# Design review: a nanobody against an SgcJ/EcaC family oxidoreductase

The target was an SgcJ/EcaC family oxidoreductase from Pseudonocardia sp.

Target sequence: MTHPRAAKDADVDEIRRIVADIETGFNTKDGELTVRHFAEDGWSIGVTGVRVAGREALLDAHRTALAGPLRDQYARYRVGEIAFLRPDVAIAQKYAFATDPQGRPIELDHTMIALYVLVKDGGRWQVAARQNTMAPR

Starting nanobody, numbered sequentially like the target: QVKLEESGGGLVQAGRSLRLSCAASEHLNNLLEVGWFRQAPGKERESVAVIDLYFGATSYADSVKGRFTISRDNAKKTLYLQMNSLKPEDTAVYYCAARKVTKSGKYSWGQGTQVTVSS

Computed backbone of the complex, before any changes:
Amino acid sequence: MTHPRAAKDADVDEIRRIVADIETGFNTKDGELTVRHFAEDGWSIGVTGVRVAGREALLDAHRTALAGPLRDQYARYRVGEIAFLRPDVAIAQKYAFATDPQGRPIELDHTMIALYVLVKDGGRWQVAARQNTMAPR
Amino acid sequence: QVKLEESGGGLVQAGRSLRLSCAASEHLNNLLEVGWFRQAPGKERESVAVIDLYFGATSYADSVKGRFTISRDNAKKTLYLQMNSLKPEDTAVYYCAARKVTKSGKYSWGQGTQVTVSS
Repeated sequence: MTHPRAAKDADVDEIRRIVADIETGFNTKDGELTVRHFAEDGWSIGVTGVRVAGREALLDAHRTALAGPLRDQYARYRVGEIAFLRPDVAIAQKYAFATDPQGRPIELDHTMIALYVLVKDGGRWQVAARQNTMAPR
Repeated sequence: QVKLEESGGGLVQAGRSLRLSCAASEHLNNLLEVGWFRQAPGKERESVAVIDLYFGATSYADSVKGRFTISRDNAKKTLYLQMNSLKPEDTAVYYCAARKVTKSGKYSWGQGTQVTVSS
């Protein structure tokens, strides 16, 4: 058993790694990696309000987009606030900034913001829900 | 399956404009992806302009970038393709296409509308 502060730090590190894996999956066009940490029944709402439910459906949606409209788009993610609503329930903010393939920033007329709801189950954090928003600059 | 019906095709002189419409049988926000494809005589069907509705991303074929604009009117369940500065090589049957959030991921297609660009 770890000290309470050390356990919270480990949870924060795991949540940051989850977001980092999604970034890596997006940039390498690896659809499986982008959904790996979603709960089996997890869901995501896209920027237009389309709801995609279930990790399998999310995988299909991500692979299709990454092979199509997103195949030449790249991003850097920044994790904002992480708040623990309960020891096993967290919410996290993520900001996404467009880049070229080398990671250099590209200026767009918008930024992408996501709210993640995460649940720790069986000692592992998973994304239970995600809401995406396209915010104008 | 979503039903799609194209309109707005025709014969047009090079350099002029044309706007295609596609009426859908359901709200566009029920769809994962919508777009326009075309097939010229003797060629394979190719994407022209596609909107991914989950990510909100739009892509265009290199041959139409800067000349064609895809747009939509959710209230009317309608997808548009504004085609400016038309060239003879844009001559094709244009198809509206959509995909739903399903495991099969198959496109639903309209019957197509002919666009013929004369020089």

All structures and outcomes described here were predicted by a model, and none was measured in an experiment.

## CDR2 and its neighbors

The first candidate mutated the nanobody's leucine 53 to phenylalanine and tyrosine 54 to proline, and computed binding went down. In the starting design, Leu53 made a backbone hydrogen bond to the target's Thr48. Tyr54 hydrogen-bonded to the target's Ser44 and Arg130, lay against Gly46 and Val52, and paired backbones with Val47. The candidate could not be placed reliably, plausibly because proline lacks both the aromatic ring and a backbone NH, though Phe53 may have contributed.

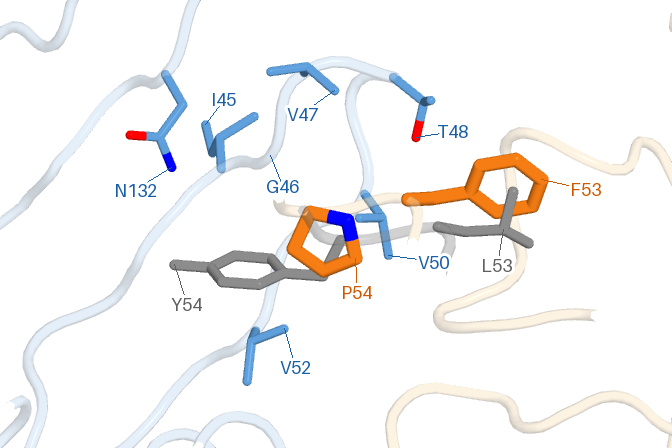
Tyrosine 54 to proline and leucine 53 to phenylalanine near the target's Gly46, Val47 and Thr48, with old side chains gray, new ones orange and target residues blue. Only one of the repeated predictions is pictured each time, with dashes for its possible hydrogen bonds; the discussion ignores those that don't recur across predictions.

Mutating asparagine 29 to aspartate in CDR1 and phenylalanine 55 to leucine in CDR2 was predicted to be helpful. Asn29 had only grazed the target, whereas Asp29 rested on its Thr48 and made a backbone hydrogen bond there. Leu55 kept the target's Leu70 but gave up His62 and Ala65. The nanobody's Tyr54 now reached the target's Ala61 and His62, perhaps using room the phenylalanine had vacated. Both mutations were carried forward as the current lead.

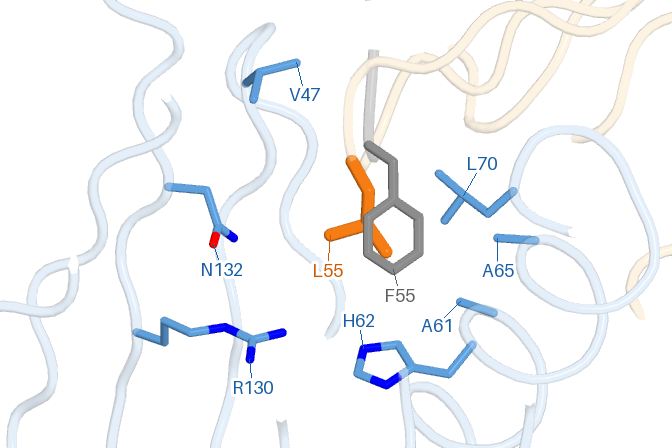
Phenylalanine 55 to leucine beside the target's His62, Ala65 and Leu70.

With alanine 57 to tyrosine in CDR2 and valine 101 to glutamine in CDR3, the nanobody was far less likely to bind, by the model. Tyr57 traded the target's Pro69 for Phe26 and Gln73 while keeping Leu70. Gln101 lost the valine's hydrophobic contact with the target's Val52 and found no stable replacement. Either that loss or the added bulk at 57 could have been responsible.

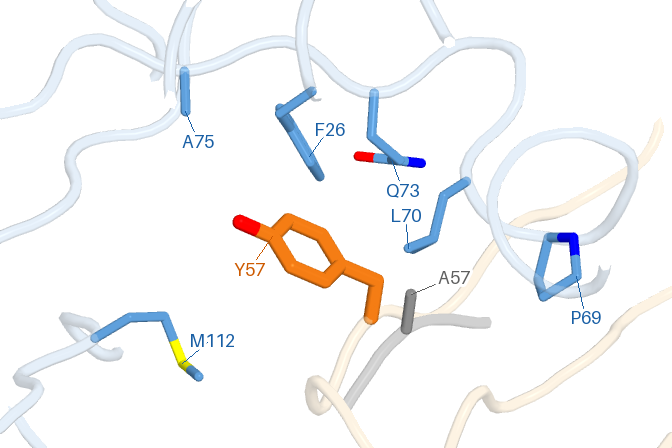
Alanine 57 to tyrosine among the target's Phe26, Pro69, Leu70 and Gln73.

Valine 50 to tryptophan, together with valine 101 to tryptophan, was computed to be strongly unfavorable. These CDR2 and CDR3 valines had touched the target's Pro69 and Val52, respectively. No dependable complex emerged, suggesting that at least one site lacked room for an indole ring.

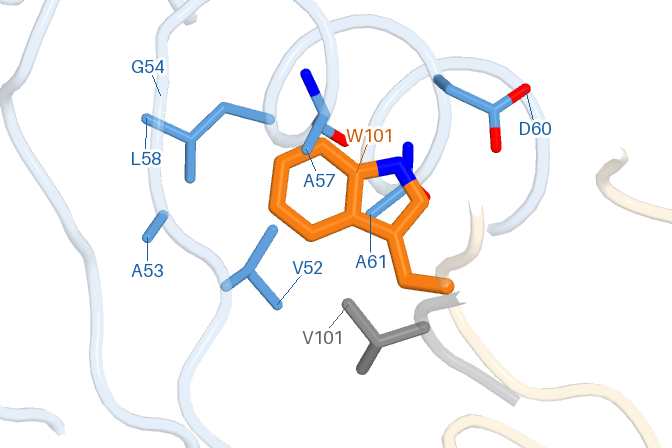
Valine 101 to tryptophan, overlaid on the earlier pose, near the target's Val52, Ala57 and Ala61.

Computed binding fell sharply with leucine 53 to proline and tyrosine 54 to arginine. The model could not settle on a binding position. Proline may have distorted the backbone beside the target's Thr48, and arginine would probably have faced a like charge in the target's Arg130, formerly a partner of Tyr54.

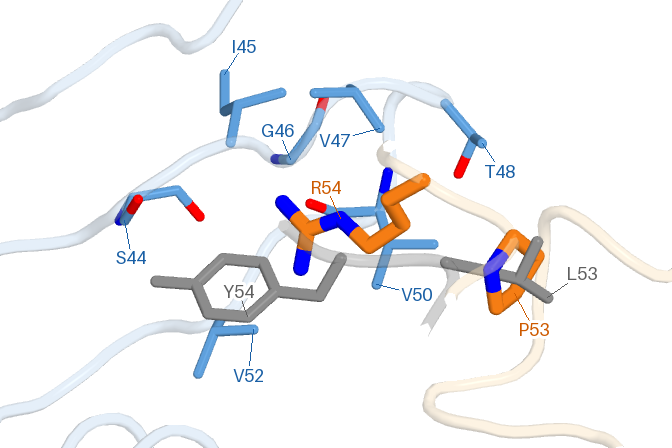
Tyrosine 54 to arginine and leucine 53 to proline, overlaid on the earlier pose, near the target's Ser44, Val47 and Thr48.

Leucine 31 to alanine in CDR1, paired with valine 50 to alanine in CDR2, was expected to hurt. Position 31 still only brushed the target, and Ala50 still met its Pro69. However, the nanobody's Asp29 left the target's Thr48, and Tyr54 left the target's Ala61. The larger side chains may have been bracing the loops.

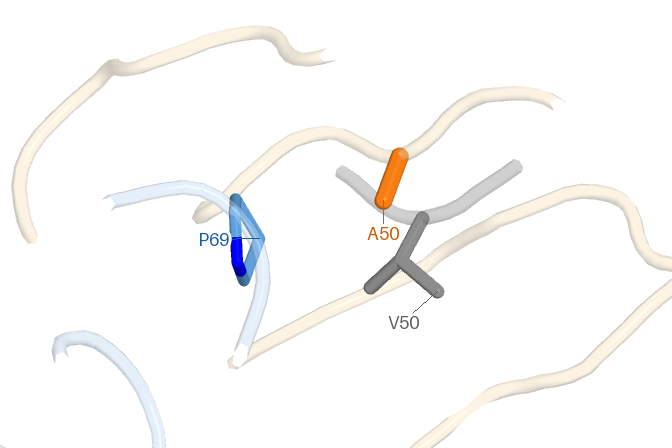
Valine 50 to alanine next to the target's Pro69.

On its own, aspartate 52 to tryptophan in CDR2 was predicted to be harmful. The ring added the target's Ala65 and Leu70 to the existing Pro69 contact. Meanwhile, the nanobody's Leu53 lost its hydrogen bond to the target's Thr48, and Tyr54 lost its bond to the target's His62. The extra packing seemingly came at the price of unseating the loop.

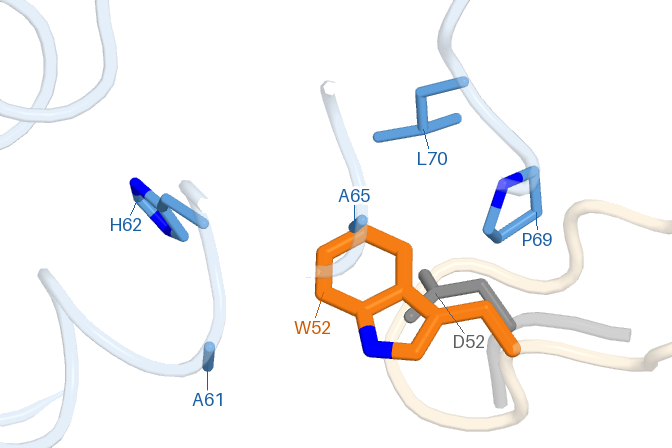
Aspartate 52 to tryptophan against the target's Ala65, Pro69 and Leu70.

The single mutation of leucine 53 to tryptophan was expected to hurt badly. Leucine had both rested on the target's Thr48 and bonded to it through the backbone, while the mutant had no credible placement. Since Tyr54 was unchanged, position 53 was sensitive in its own right, probably to bulk.

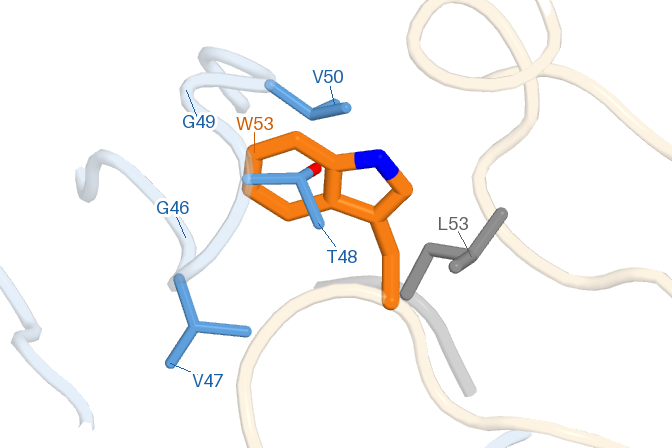
Leucine 53 to tryptophan, overlaid on the earlier pose, beside the target's Val47, Thr48 and Gly49.

## CDR3 at the Asp60 helix

Arginine 99 to lysine in CDR3 made the nanobody more likely to bind, by the model. Arg99 had formed a salt bridge with the target's Asp60 and leaned on Thr64. Lysine kept the bridge and hydrogen-bonded to Thr64, so its compact charged tip may have fitted better between them. The nanobody's Asp52 also gained the target's Ala65, although Ser59 lost a hydrogen bond to the target's Arg71. This candidate became the current lead.

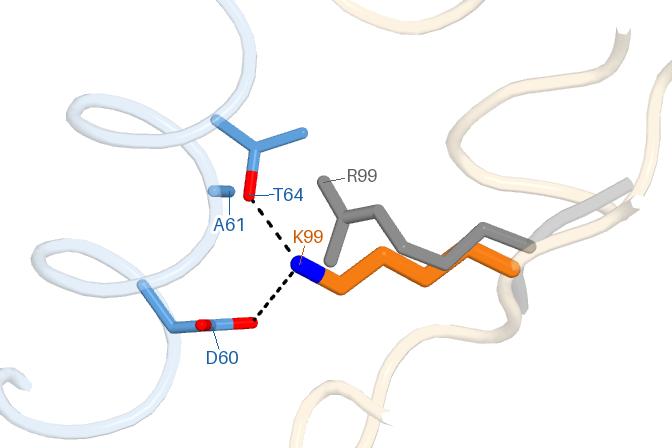
Arginine 99 to lysine facing the target's Asp60, Ala61 and Thr64.

Threonine 102 to arginine, also in CDR3, was predicted to be harmless but no real gain. Both residues only skimmed the target's Asp60, and the new positive charge formed no salt bridge. The current lead kept threonine.

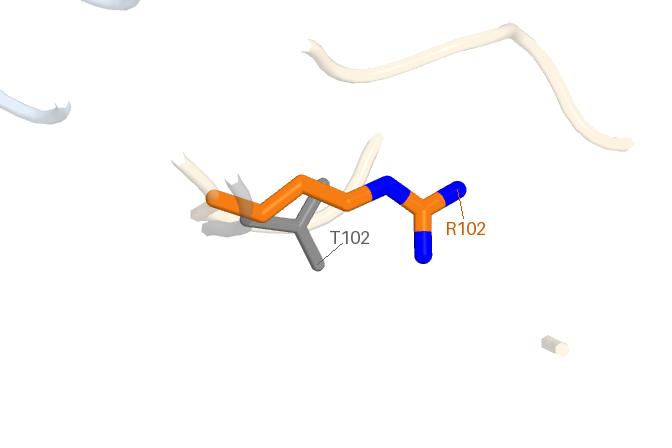
Threonine 102 to arginine, with no target residue near enough to be drawn.

## CDR1 and CDR2 around the Thr48 loop

Reverting aspartate 29 to asparagine was computed to be highly unfavorable. Asp29 had held the target's Thr48, and without it the model found no convincing complex. Aspartate therefore mattered in this background, though a backbone hydrogen bond did not explain the preference, and the starting design had docked with asparagine.

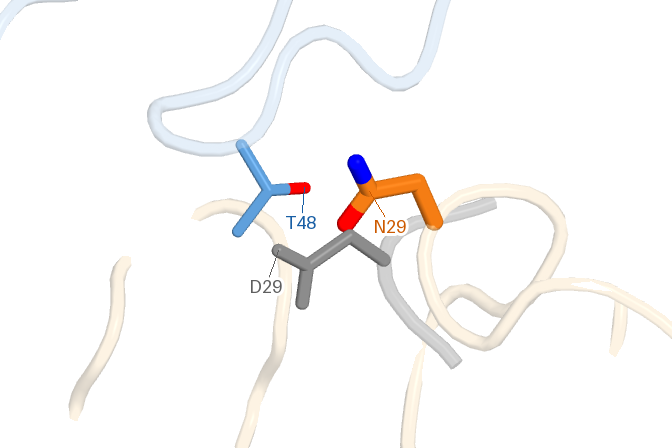
Aspartate 29 to asparagine, overlaid on the earlier pose, beside the target's Thr48.

Computed binding went down with glycine 56 to leucine in CDR2. Leucine made real contact with the target's Val47 and Met134, which glycine had hardly reached. Yet the nanobody's Asp52, Leu53 and Tyr54 each lost some packing, suggesting that the loop needed glycine's small size or flexibility.

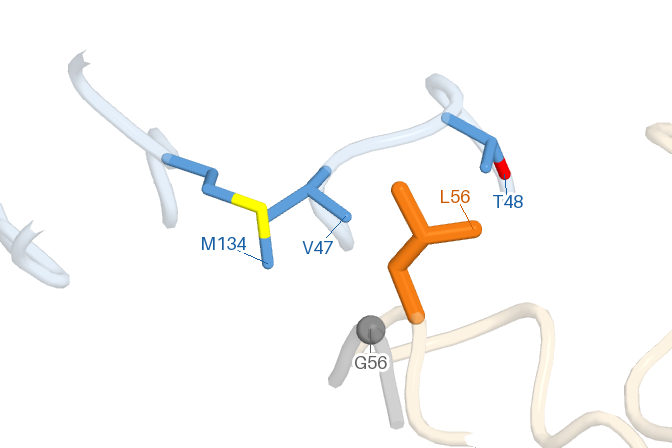
Glycine 56 to leucine near the target's Val47, Thr48 and Met134.

Leucine 31 to phenylalanine with leucine 55 to aspartate was predicted to be very harmful. The nanobody docked differently, and Phe31 made no lasting contact. Position 55 left the target's Leu70 to hydrogen-bond with Val47 and Thr48. A charge probably suited the hydrophobic Leu70 site poorly, though the two mutations were not separated.

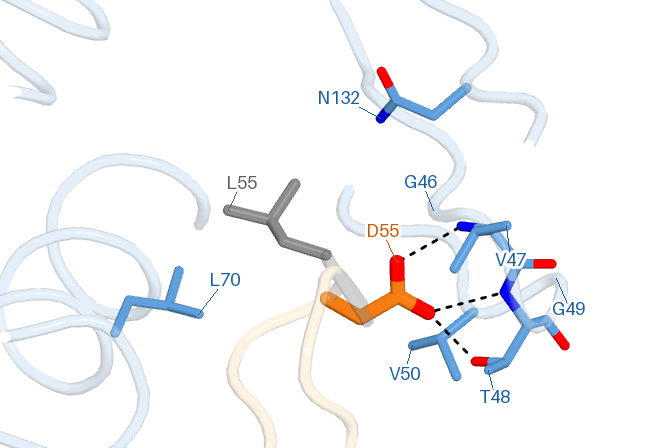
Leucine 55 to aspartate with the target's Val47, Thr48 and Leu70.

Combining leucine 31 to phenylalanine with valine 50 to isoleucine left the nanobody less likely to bind, by the model. Phe31 stayed peripheral and Ile50 still touched the target's Pro69. Elsewhere, Asp29 lost its hydrogen bond to the target's Thr48, and Asp52 lost the target's Ala65. Enlarging this pair, like shrinking it, seemed to disturb neighboring contacts.

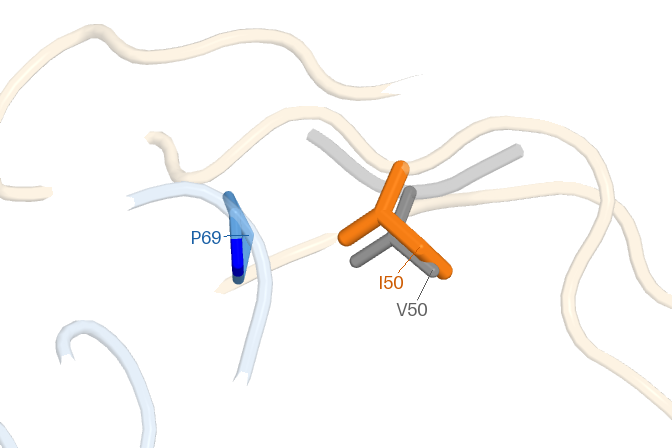
Valine 50 to isoleucine next to the target's Pro69.

Tyrosine 54 to phenylalanine plus glycine 56 to isoleucine sent computed binding steeply down, with no trustworthy pose. Phenylalanine lacks the hydroxyl that presumably served Tyr54's hydrogen bonds to the target's Ser44, His62 and Arg130. Leucine at 56 had already been unfavorable, however, so the hydroxyl could not take all the blame.

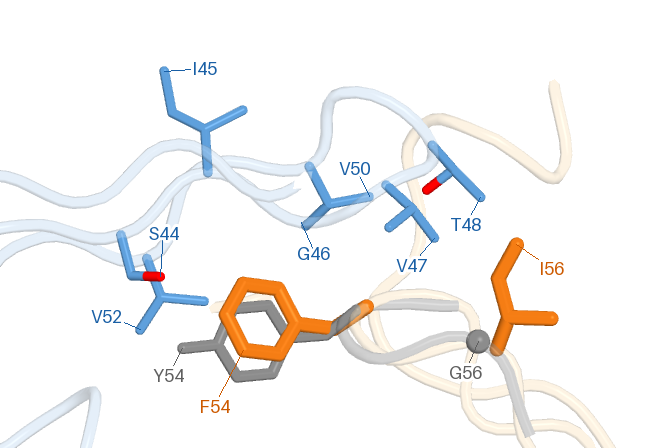
Tyrosine 54 to phenylalanine and glycine 56 to isoleucine near the target's Ser44, Val47 and Val52.

## CDR1 and CDR3 at Asp60 and Thr64

Glutamate 33 to glutamine in CDR1, with threonine 102 to glycine in CDR3, was expected to help. Glu33 had scarcely met the target, but Gln33 lay against its Thr64 and hydrogen-bonded to that residue's backbone, plausibly because an amide can donate a hydrogen where a carboxylate cannot. Gly102 had no persistent contact but may have loosened CDR3, whose Gly105 gained a backbone hydrogen bond to the target's Asp60. Both mutations entered the current lead, their separate effects unknown.

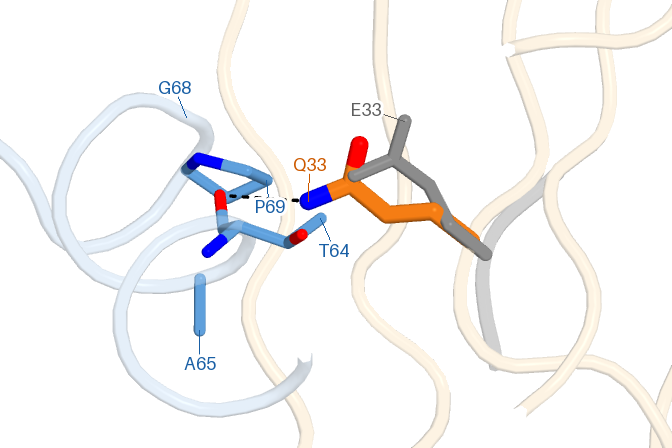
Glutamate 33 to glutamine beside the target's Thr64, Ala65 and Pro69.

Leucine 31 to methionine with lysine 99 to threonine was computed to be unfavorable. Met31 remained marginal, while Thr99 lost both the salt bridge to the target's Asp60 and the hydrogen bond to Thr64. The nanobody's Ser104 bonded to those residues instead, and Gly105 let go. Neutral hydrogen bonds apparently did not replace the charge pair.

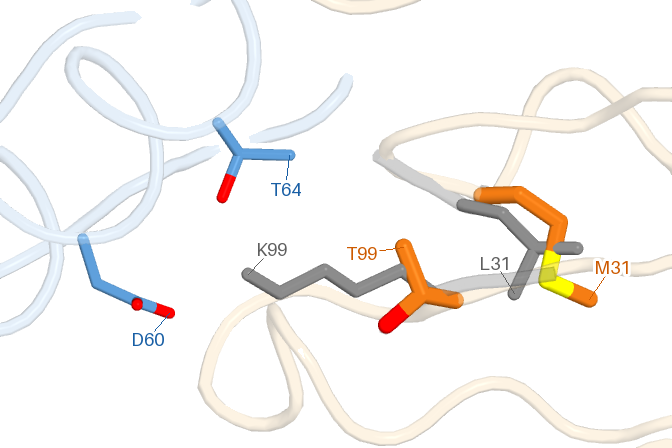
Lysine 99 to threonine and leucine 31 to methionine, with the target's Asp60 and Thr64.

## What the predictions favor

The best design carried asparagine 29 to aspartate, glutamate 33 to glutamine, phenylalanine 55 to leucine, arginine 99 to lysine and threonine 102 to glycine. It had a confidently modeled interface and was far more likely to bind than the start, by the model.

Final nanobody: QVKLEESGGGLVQAGRSLRLSCAASEHLDNLLQVGWFRQAPGKERESVAVIDLYLGATSYADSVKGRFTISRDNAKKTLYLQMNSLKPEDTAVYYCAAKKVGKSGKYSWGQGTQVTVSS

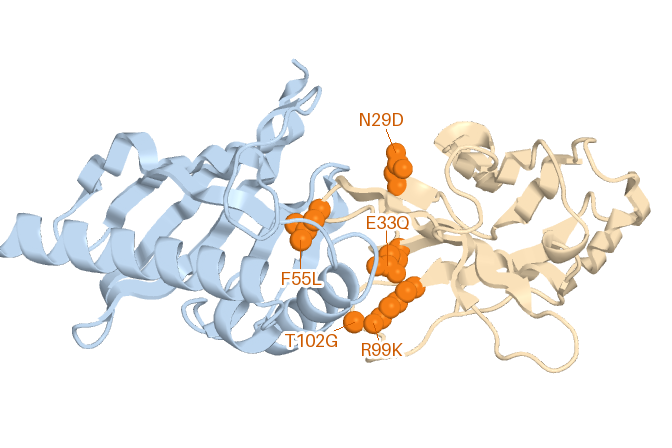
The whole final complex, with the target pale blue, the nanobody pale orange and side chains that differ from the start as orange spheres.

The predictions favored an interface centered on the nanobody's Tyr54, with an aromatic ring against the target's Gly46 and Val52 and hydrogen bonds to Ser44, His62 and Arg130. It was never mutated alone, but every candidate replacing it lost its pose. The nanobody's Asp29 and Leu53 held the target's Thr48. Along the helix bearing the target's Asp60 and Thr64, the model preferred lysine at nanobody position 99 and accepted an amide at 33 together with glycine at 102.

Modest side chains at nanobody positions 50, 52, 55 and 57 suited the target's Pro69 and Leu70, as valine at 101 suited its Val52. Leu31 and Gly56 were best left alone despite their slight contact. The predictions argued against bulk at 52, 53 and 56 and, less directly, against a charge at 55 or its removal at 99. Added contacts did not pay when they came with losses around Tyr54 and the target's Thr48.